# A minibinder against the edge of a universal stress protein

A tyrosine near the amino terminus marked one end of the binding site on the target, a universal stress protein from the FCB group of bacteria. Every structure and every effect on binding described here came from computation, not experiment.

Target sequence: MAYKKILIAVDSSEYSMKAAKKGLELAHQLGAKAALLFVIEKSKAFGNVDAGITHEQALIVLKKEAEQTLDELAEMYNGNELMKFMPEGNPEEDILKNAQNWKANLLVLGTHGRTGLKHLLMGSVAERVMRHSDIPVMMVS

Starting binder sequence: ESALEELRALAEFVAQNPPFRSDDDDRIVFVLNKEGGTSFFLGIDPDGNVIEATKRDDDDDDDDDD

The two are predicted to dock like this:
């Protein structure tokens, strides 16, 4: 079976969670190793002067969100091995880089909107990752 | 080529596996990018059939430059 290592890119969105659940189920049924990847975007760590929240404190909140998201998915996964990656960076670059470094055979992405061959791509991070992936991609919506 | 055949087998496995397809109106599309700018898309229709489409980089309809 060619699909031995499945990398699943996630964020906290409903569509991403749905895609991750299907990716984990696939890994379980194929006996593949699964990895969850949550890229923490530092550019989204907005400070709030009125609330006394610095950029650094906002980043801590984003990291906790990533941890909680991955923990929730891990609780649903009853397979033997699940890796978790939470790099800080740019989603498109770090998804592709981690797929290469971990030697994934399949990449799973969630997408917003109606998935069909005609309307598959919406100019999102998922679309850009899909267009640049050297390995097969499973798009879920 | 052998990567495409493996992906076809995966798409068929998913299409025939009720736990994957049992939910709602969820949709799954598999994508394989080949050297030379050709991409293969394998979708699963509501009846559980695997359907294929092929796109080339220079045939992409996103040339809606407007």

The first helix of the 66-residue binder lay against that tyrosine, Tyr3, and the target's Leu26 and Leu30. The following loop passed the target's Lys18 and Lys22, and the binder's first strand paired with the target backbone at Val137 and Met139.

## The loop and its flanking helix and strand

Round 1 combined E1P, P19V, D26K and I51R, and the resulting binder was predicted to bind better. Val19 rested against the target's Glu25, whereas proline had only grazed Gln29. Replacing Asp26 sacrificed salt bridges to the target's Lys18 and Lys22, leaving a lysine against Ser141 and near the like charge of Lys18. Arg51 brushed the target's Leu117, and Pro1 made no lasting contact. The new packing may have outweighed the poorer electrostatics, but no edit could be credited alone. All four were carried forward.

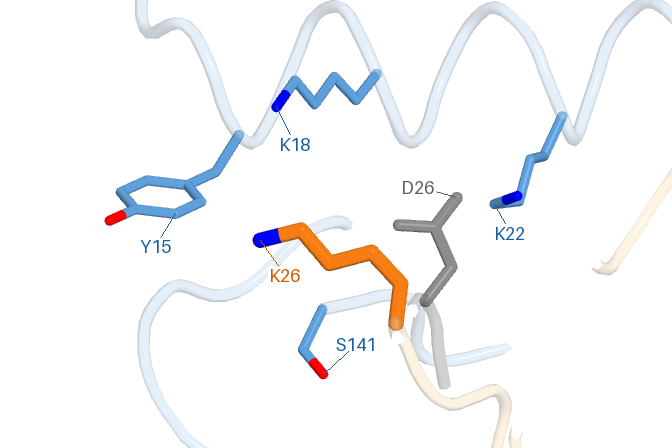
D26K, with the old side chain in gray, the new one in orange, and target residues Tyr15, Lys18, Lys22 and Ser141 in blue. These views use one predicted model apiece and draw its polar contacts as dashes; the text counts only contacts that most of the models share.

In round 2, V29W and A53F left predicted binding about the same. Trp29 kept valine's backbone hydrogen bond to the target's Met139 and also packed against that residue, while position 53 lost its faint contact with the target's Leu117. The strand seemed to tolerate the bulk, but neither edit was kept.

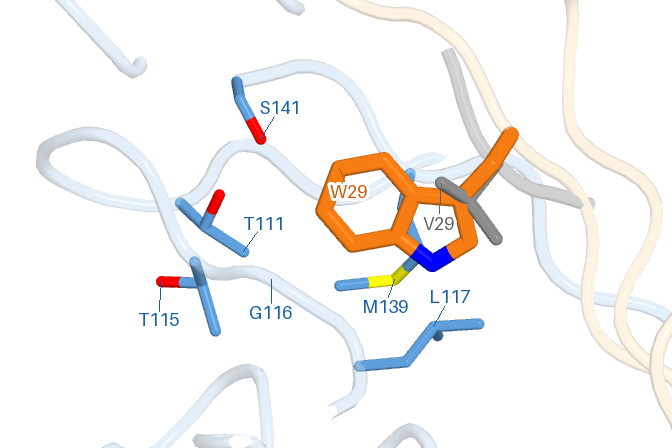
V29W beside target residues Thr115, Leu117 and Met139.

With E6K, F13H, V19A and F30P, the round 3 variant was predicted to bind far more weakly. It could not be placed reliably on the target. Previously, binder Phe13 had covered the target's Met1, Leu26, Gln29 and Leu30, and binder Phe30 had lain on Met138. Lost hydrophobic packing and a proline within the pairing strand were both plausible causes.

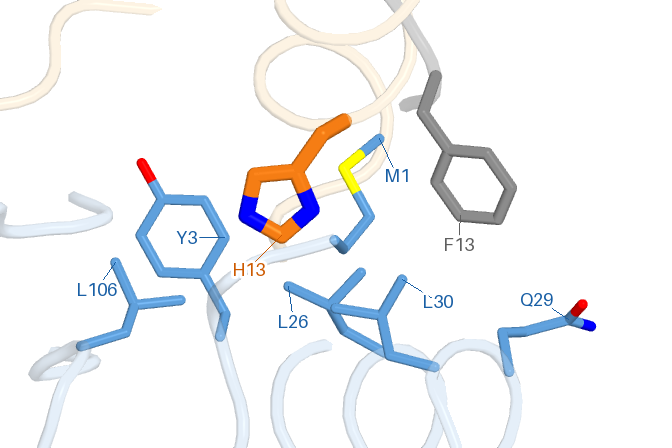
F13H, laid onto the earlier design's pose, near target residues Met1, Leu26, Gln29 and Leu30.

Round 4 introduced L10Y and D23Q, which together were predicted to make binding much worse. Leu10 had fitted among the target's Tyr3, Leu26 and Leu106. The larger tyrosine reached Leu30 instead of Leu26, and nearby binder residues lost contacts with Tyr3 and Leu26, suggesting crowding. In the loop, neutral Gln23 gave up aspartate's salt bridge to the target's Lys22, which could also have contributed.

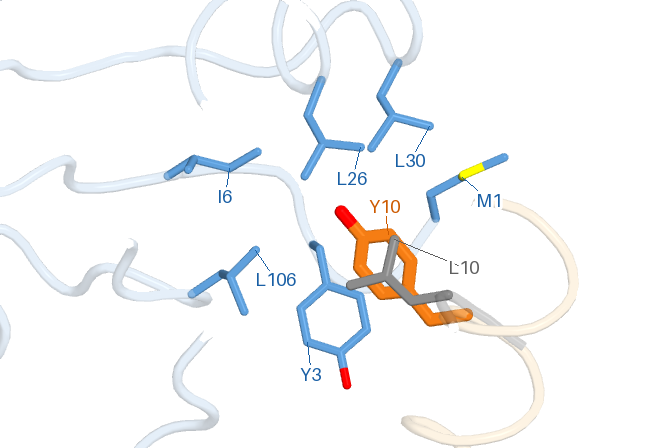
L10Y among target residues Tyr3, Leu26, Leu30 and Leu106.

The round 5 variant, carrying F20L, D23A, K26E and R27L, was predicted to bind about as well as the best design so far. Leu20 preserved phenylalanine's packing against the target's Glu25 and Leu26, and the backbone of Leu27 gained a hydrogen bond to the target's Ser141. Ala23 lost the salt bridge to the target's Lys22, so that bridge appeared dispensable in this combination. The edits were set aside.

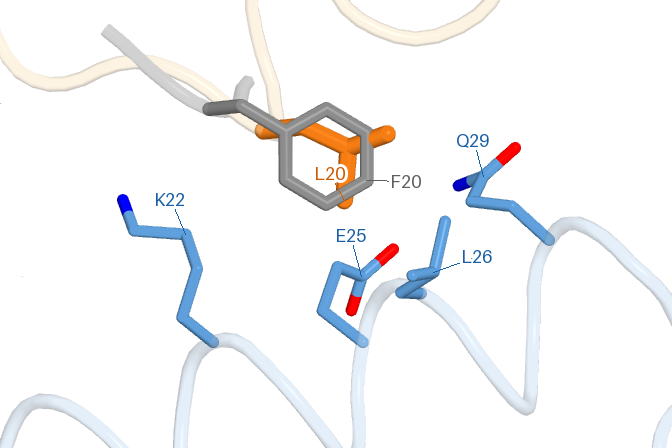
F20L with target residues Lys22, Glu25, Leu26 and Gln29.

Round 6 tried V14I, F20T, K26M and L32F, giving a design predicted to bind far worse. Thr20 formed a hydrogen bond to the target's Gln29 but no longer covered Glu25 and Leu26, and binder Val19 also left Glu25. Ile14 and Met26 added packing, while position 32 stayed on the target's Pro136. A small polar residue at position 20 may have left too much of the target helix uncovered.

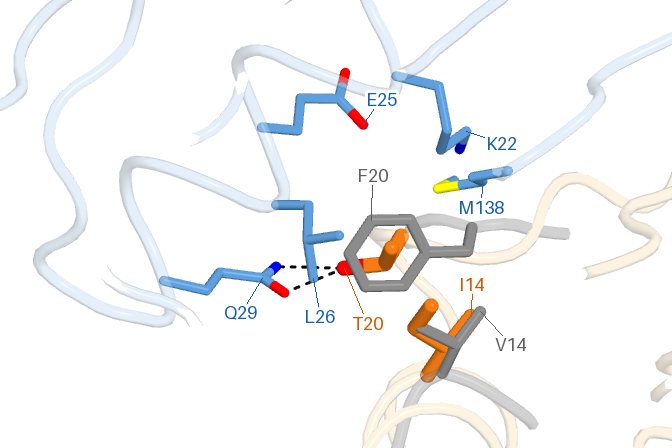
F20T and V14I near target residues Lys22, Glu25, Leu26 and Gln29.

K26D and F41Y, in round 7, made little difference to predicted binding and were not retained. Asp26 recovered its salt bridges to the target's Lys18 and Lys22. On the binder's second strand, however, Tyr41 only skimmed the target's Met130, where phenylalanine had packed against both Leu120 and Met130. The effects may have cancelled, or both may have been small.

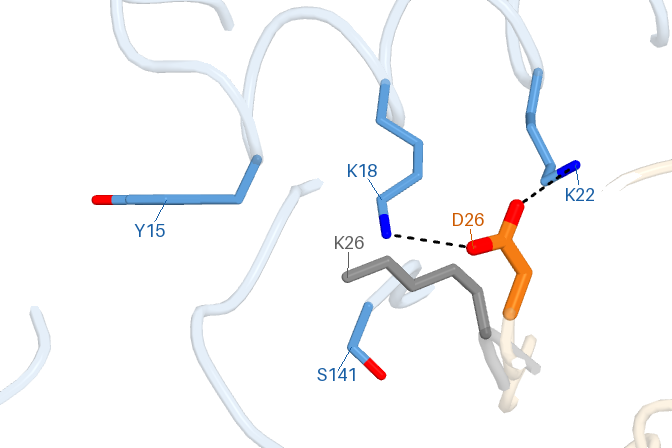
K26D beside target residues Lys18, Lys22 and Ser141.

Round 8 paired R27L with G43I, and predicted binding was again essentially unchanged. Position 27 moved from the target's Thr115 to Gly116 and added a hydrogen bond to Ser141. Ile43 settled against the target's Leu117, which glycine had scarcely reached. These added contacts brought no evident benefit, and the pair was dropped.

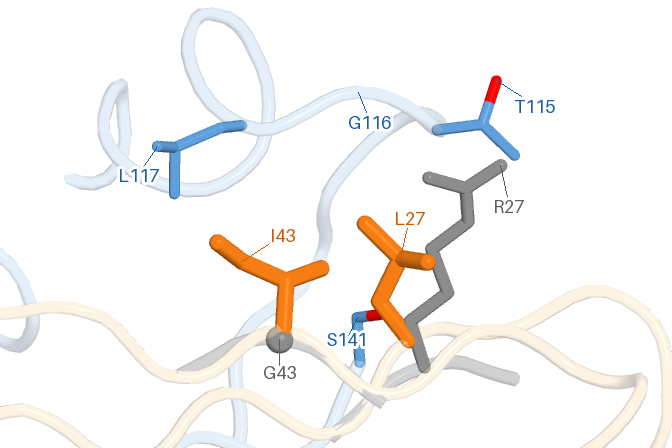
R27L and G43I with target residues Thr115, Gly116, Leu117 and Ser141.

## The start of the helix and the approach to the strand

After A3L and E6L in round 9, the binder was predicted to bind much more weakly. Glu6 had lain against the target's Ala2 and Tyr3, with a backbone hydrogen bond to the latter. Neither new leucine held a contact, the binder shifted, and its Leu7 and Leu10 also let go of Tyr3. Greater hydrophobicity here apparently could not replace the original fit.

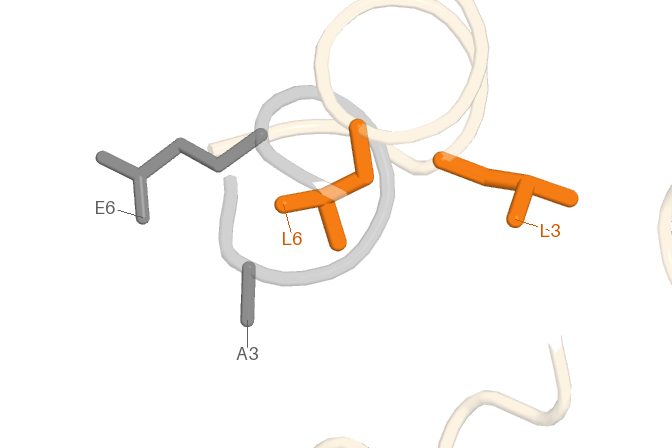
E6L and A3L, with the old binder laid onto the new pose.

Round 10 brought S22P and R27L, and this design was predicted to bind more tightly. Leu27 gave up arginine's packing on the target's Thr115 but kept the backbone pairing with Ser141 and added a hydrogen bond there. Binder Asn17 and Arg21 gained hydrogen bonds to the target's Gln29 and Lys22, respectively. Pro22, like serine, had no stable contact, though it may have stiffened the loop. R27L had already appeared in two neutral combinations, so the gain could be assigned only to the pair. Both edits were carried forward.

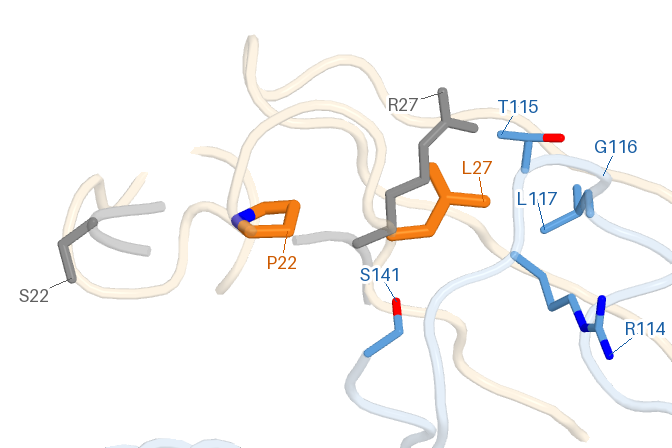
R27L and S22P, shown with target residues Arg114, Thr115 and Ser141.

In round 11, V19G and L27P produced a variant predicted to bind worse than the new best design so far. Gly19 lost valine's packing against the target's Glu25. Pro27 lost the hydrogen bonds to the target's Ser141, consistent with proline having no backbone amide hydrogen to donate.

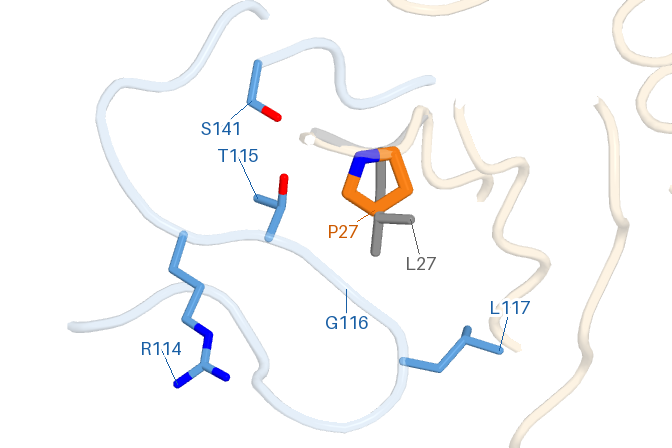
L27P near target residues Thr115, Gly116 and Ser141.

Round 12 combined L10F and F20P, and far weaker binding was predicted. Phe10 kept leucine's partners and added the target's Leu30, yet binder Glu6 and Leu7 lost their backbone hydrogen bonds to Tyr3. As with tyrosine, the ring may have displaced the helix. Pro20 still touched the target's Glu25 and Leu26 but exchanged Gln29 for Lys22, and its share of the loss was unresolved.

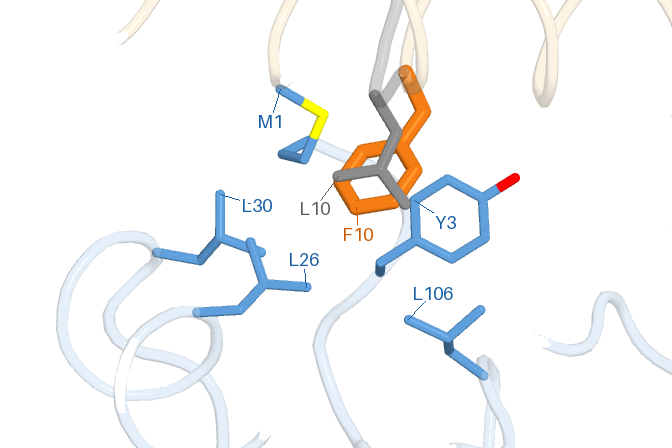
L10F among target residues Tyr3, Leu26, Leu30 and Leu106.

## The binder's sheet

L27H and F30D, tested in round 13, gave a binder predicted to bind much worse. His27 lost the backbone pairing with the target's Ser141. Asp30 merely grazed the target's Val137, whereas phenylalanine had rested on Met138, and the binder moved on the target. A carboxylate was probably a poor match for that nonpolar side chain.

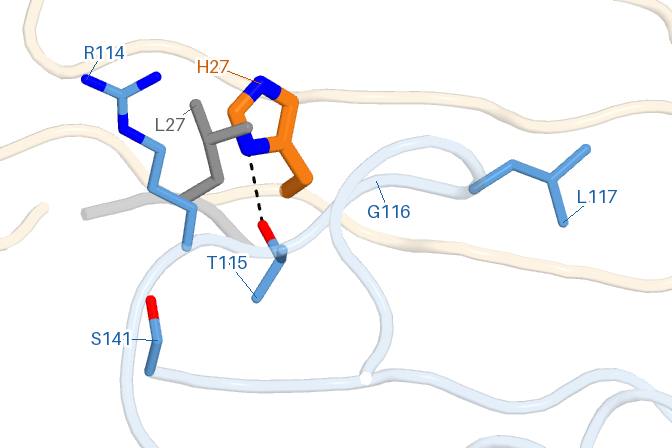
L27H with target residues Arg114, Thr115 and Ser141.

The round 14 design, with F30N and R51P, was likewise predicted to bind far more weakly. Asn30 left the target's Met138 and paired with the backbone of Met139 as the binder shifted, suggesting a slipped strand alignment. Pro51 lost arginine's light touch on the target's Leu117 and may also have distorted the binder's third strand.

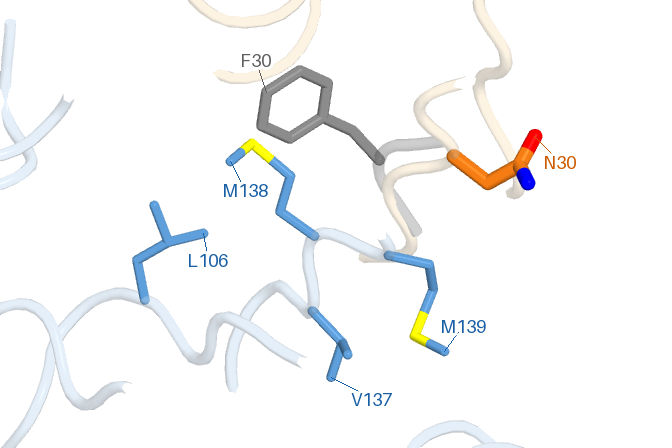
F30N beside target residues Leu106, Val137, Met138 and Met139.

Round 15 introduced K26D, L27P, V29I and R51S, and the variant was predicted to bind worse. Pro27 again forfeited the hydrogen bonds to the target's Ser141, and this time Asp26 formed no salt bridges. Ile29 kept its backbone bond to the target's Met139 but traded Leu117 and Leu120 for Thr115, probably a poorer hydrophobic partner. Ser51 made no lasting contact.

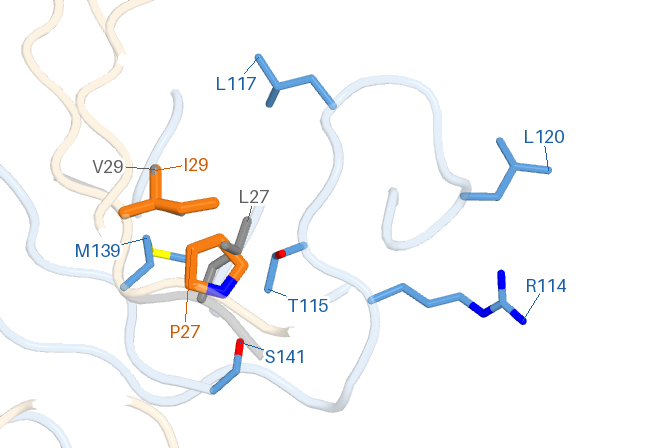
V29I and L27P with target residues Thr115, Leu117, Leu120, Met139 and Ser141.

With F41E and D61H in round 16, the binder was predicted to bind more weakly. Glu41 abandoned phenylalanine's packing against the target's Leu117, and binder Val29 lost contact with Leu120. Asp61 had only brushed the target's Lys118 and His119 before histidine lost even that, so placing a charge beside the leucines seemed the likelier cause.

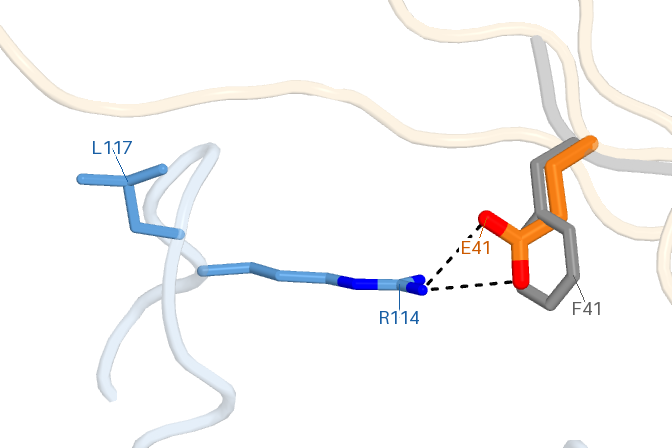
F41E near target residues Arg114 and Leu117.

## The interface as a whole

The best design overall came from round 10. It carried E1P, P19V, S22P, D26K, R27L and I51R, had a confidently modelled interface, and was predicted to bind better than the starting design.

Final binder sequence: PSALEELRALAEFVAQNPVFRPDDDKLIVFVLNKEGGTSFFLGIDPDGNVREATKRDDDDDDDDDD

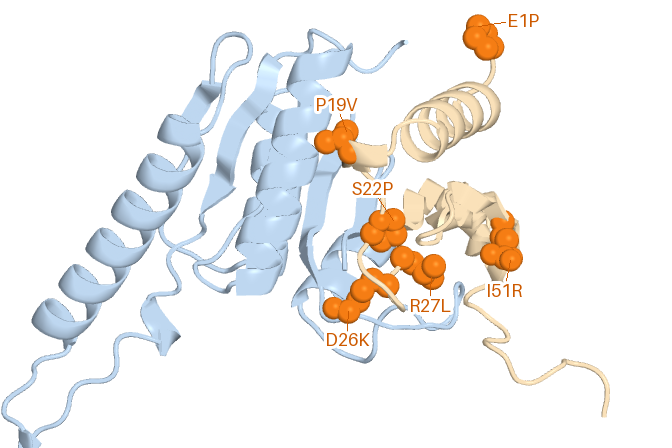
The final complex, with the target in pale blue, the binder in pale orange, and side chains that differ from the start as orange spheres.

Because edits always came in groups, the preferences of single positions remained inferences. On the binder's helix, the predictions favored Glu6 beside the target's Tyr3, leucine at position 10 among Tyr3, Leu26 and Leu106, and phenylalanine at position 13 over Leu26 and Leu30. In the loop, they favored phenylalanine or leucine at position 20 and a residue at position 27 whose backbone could pair with the target's Ser141, with no clear charge preference at position 26. In the sheet, they favored backbone pairing from Val29 and Val31 to the target's Met139 and Val137, supported by hydrophobic side chains at position 30 against Met138 and position 41 against Leu117.

The changes to avoid, according to these predictions, were leucines at positions 3 and 6 together, aromatic rings at 10, threonine or proline at 20, proline at 27 or 30, polar residues at 30, and a negative charge at 41.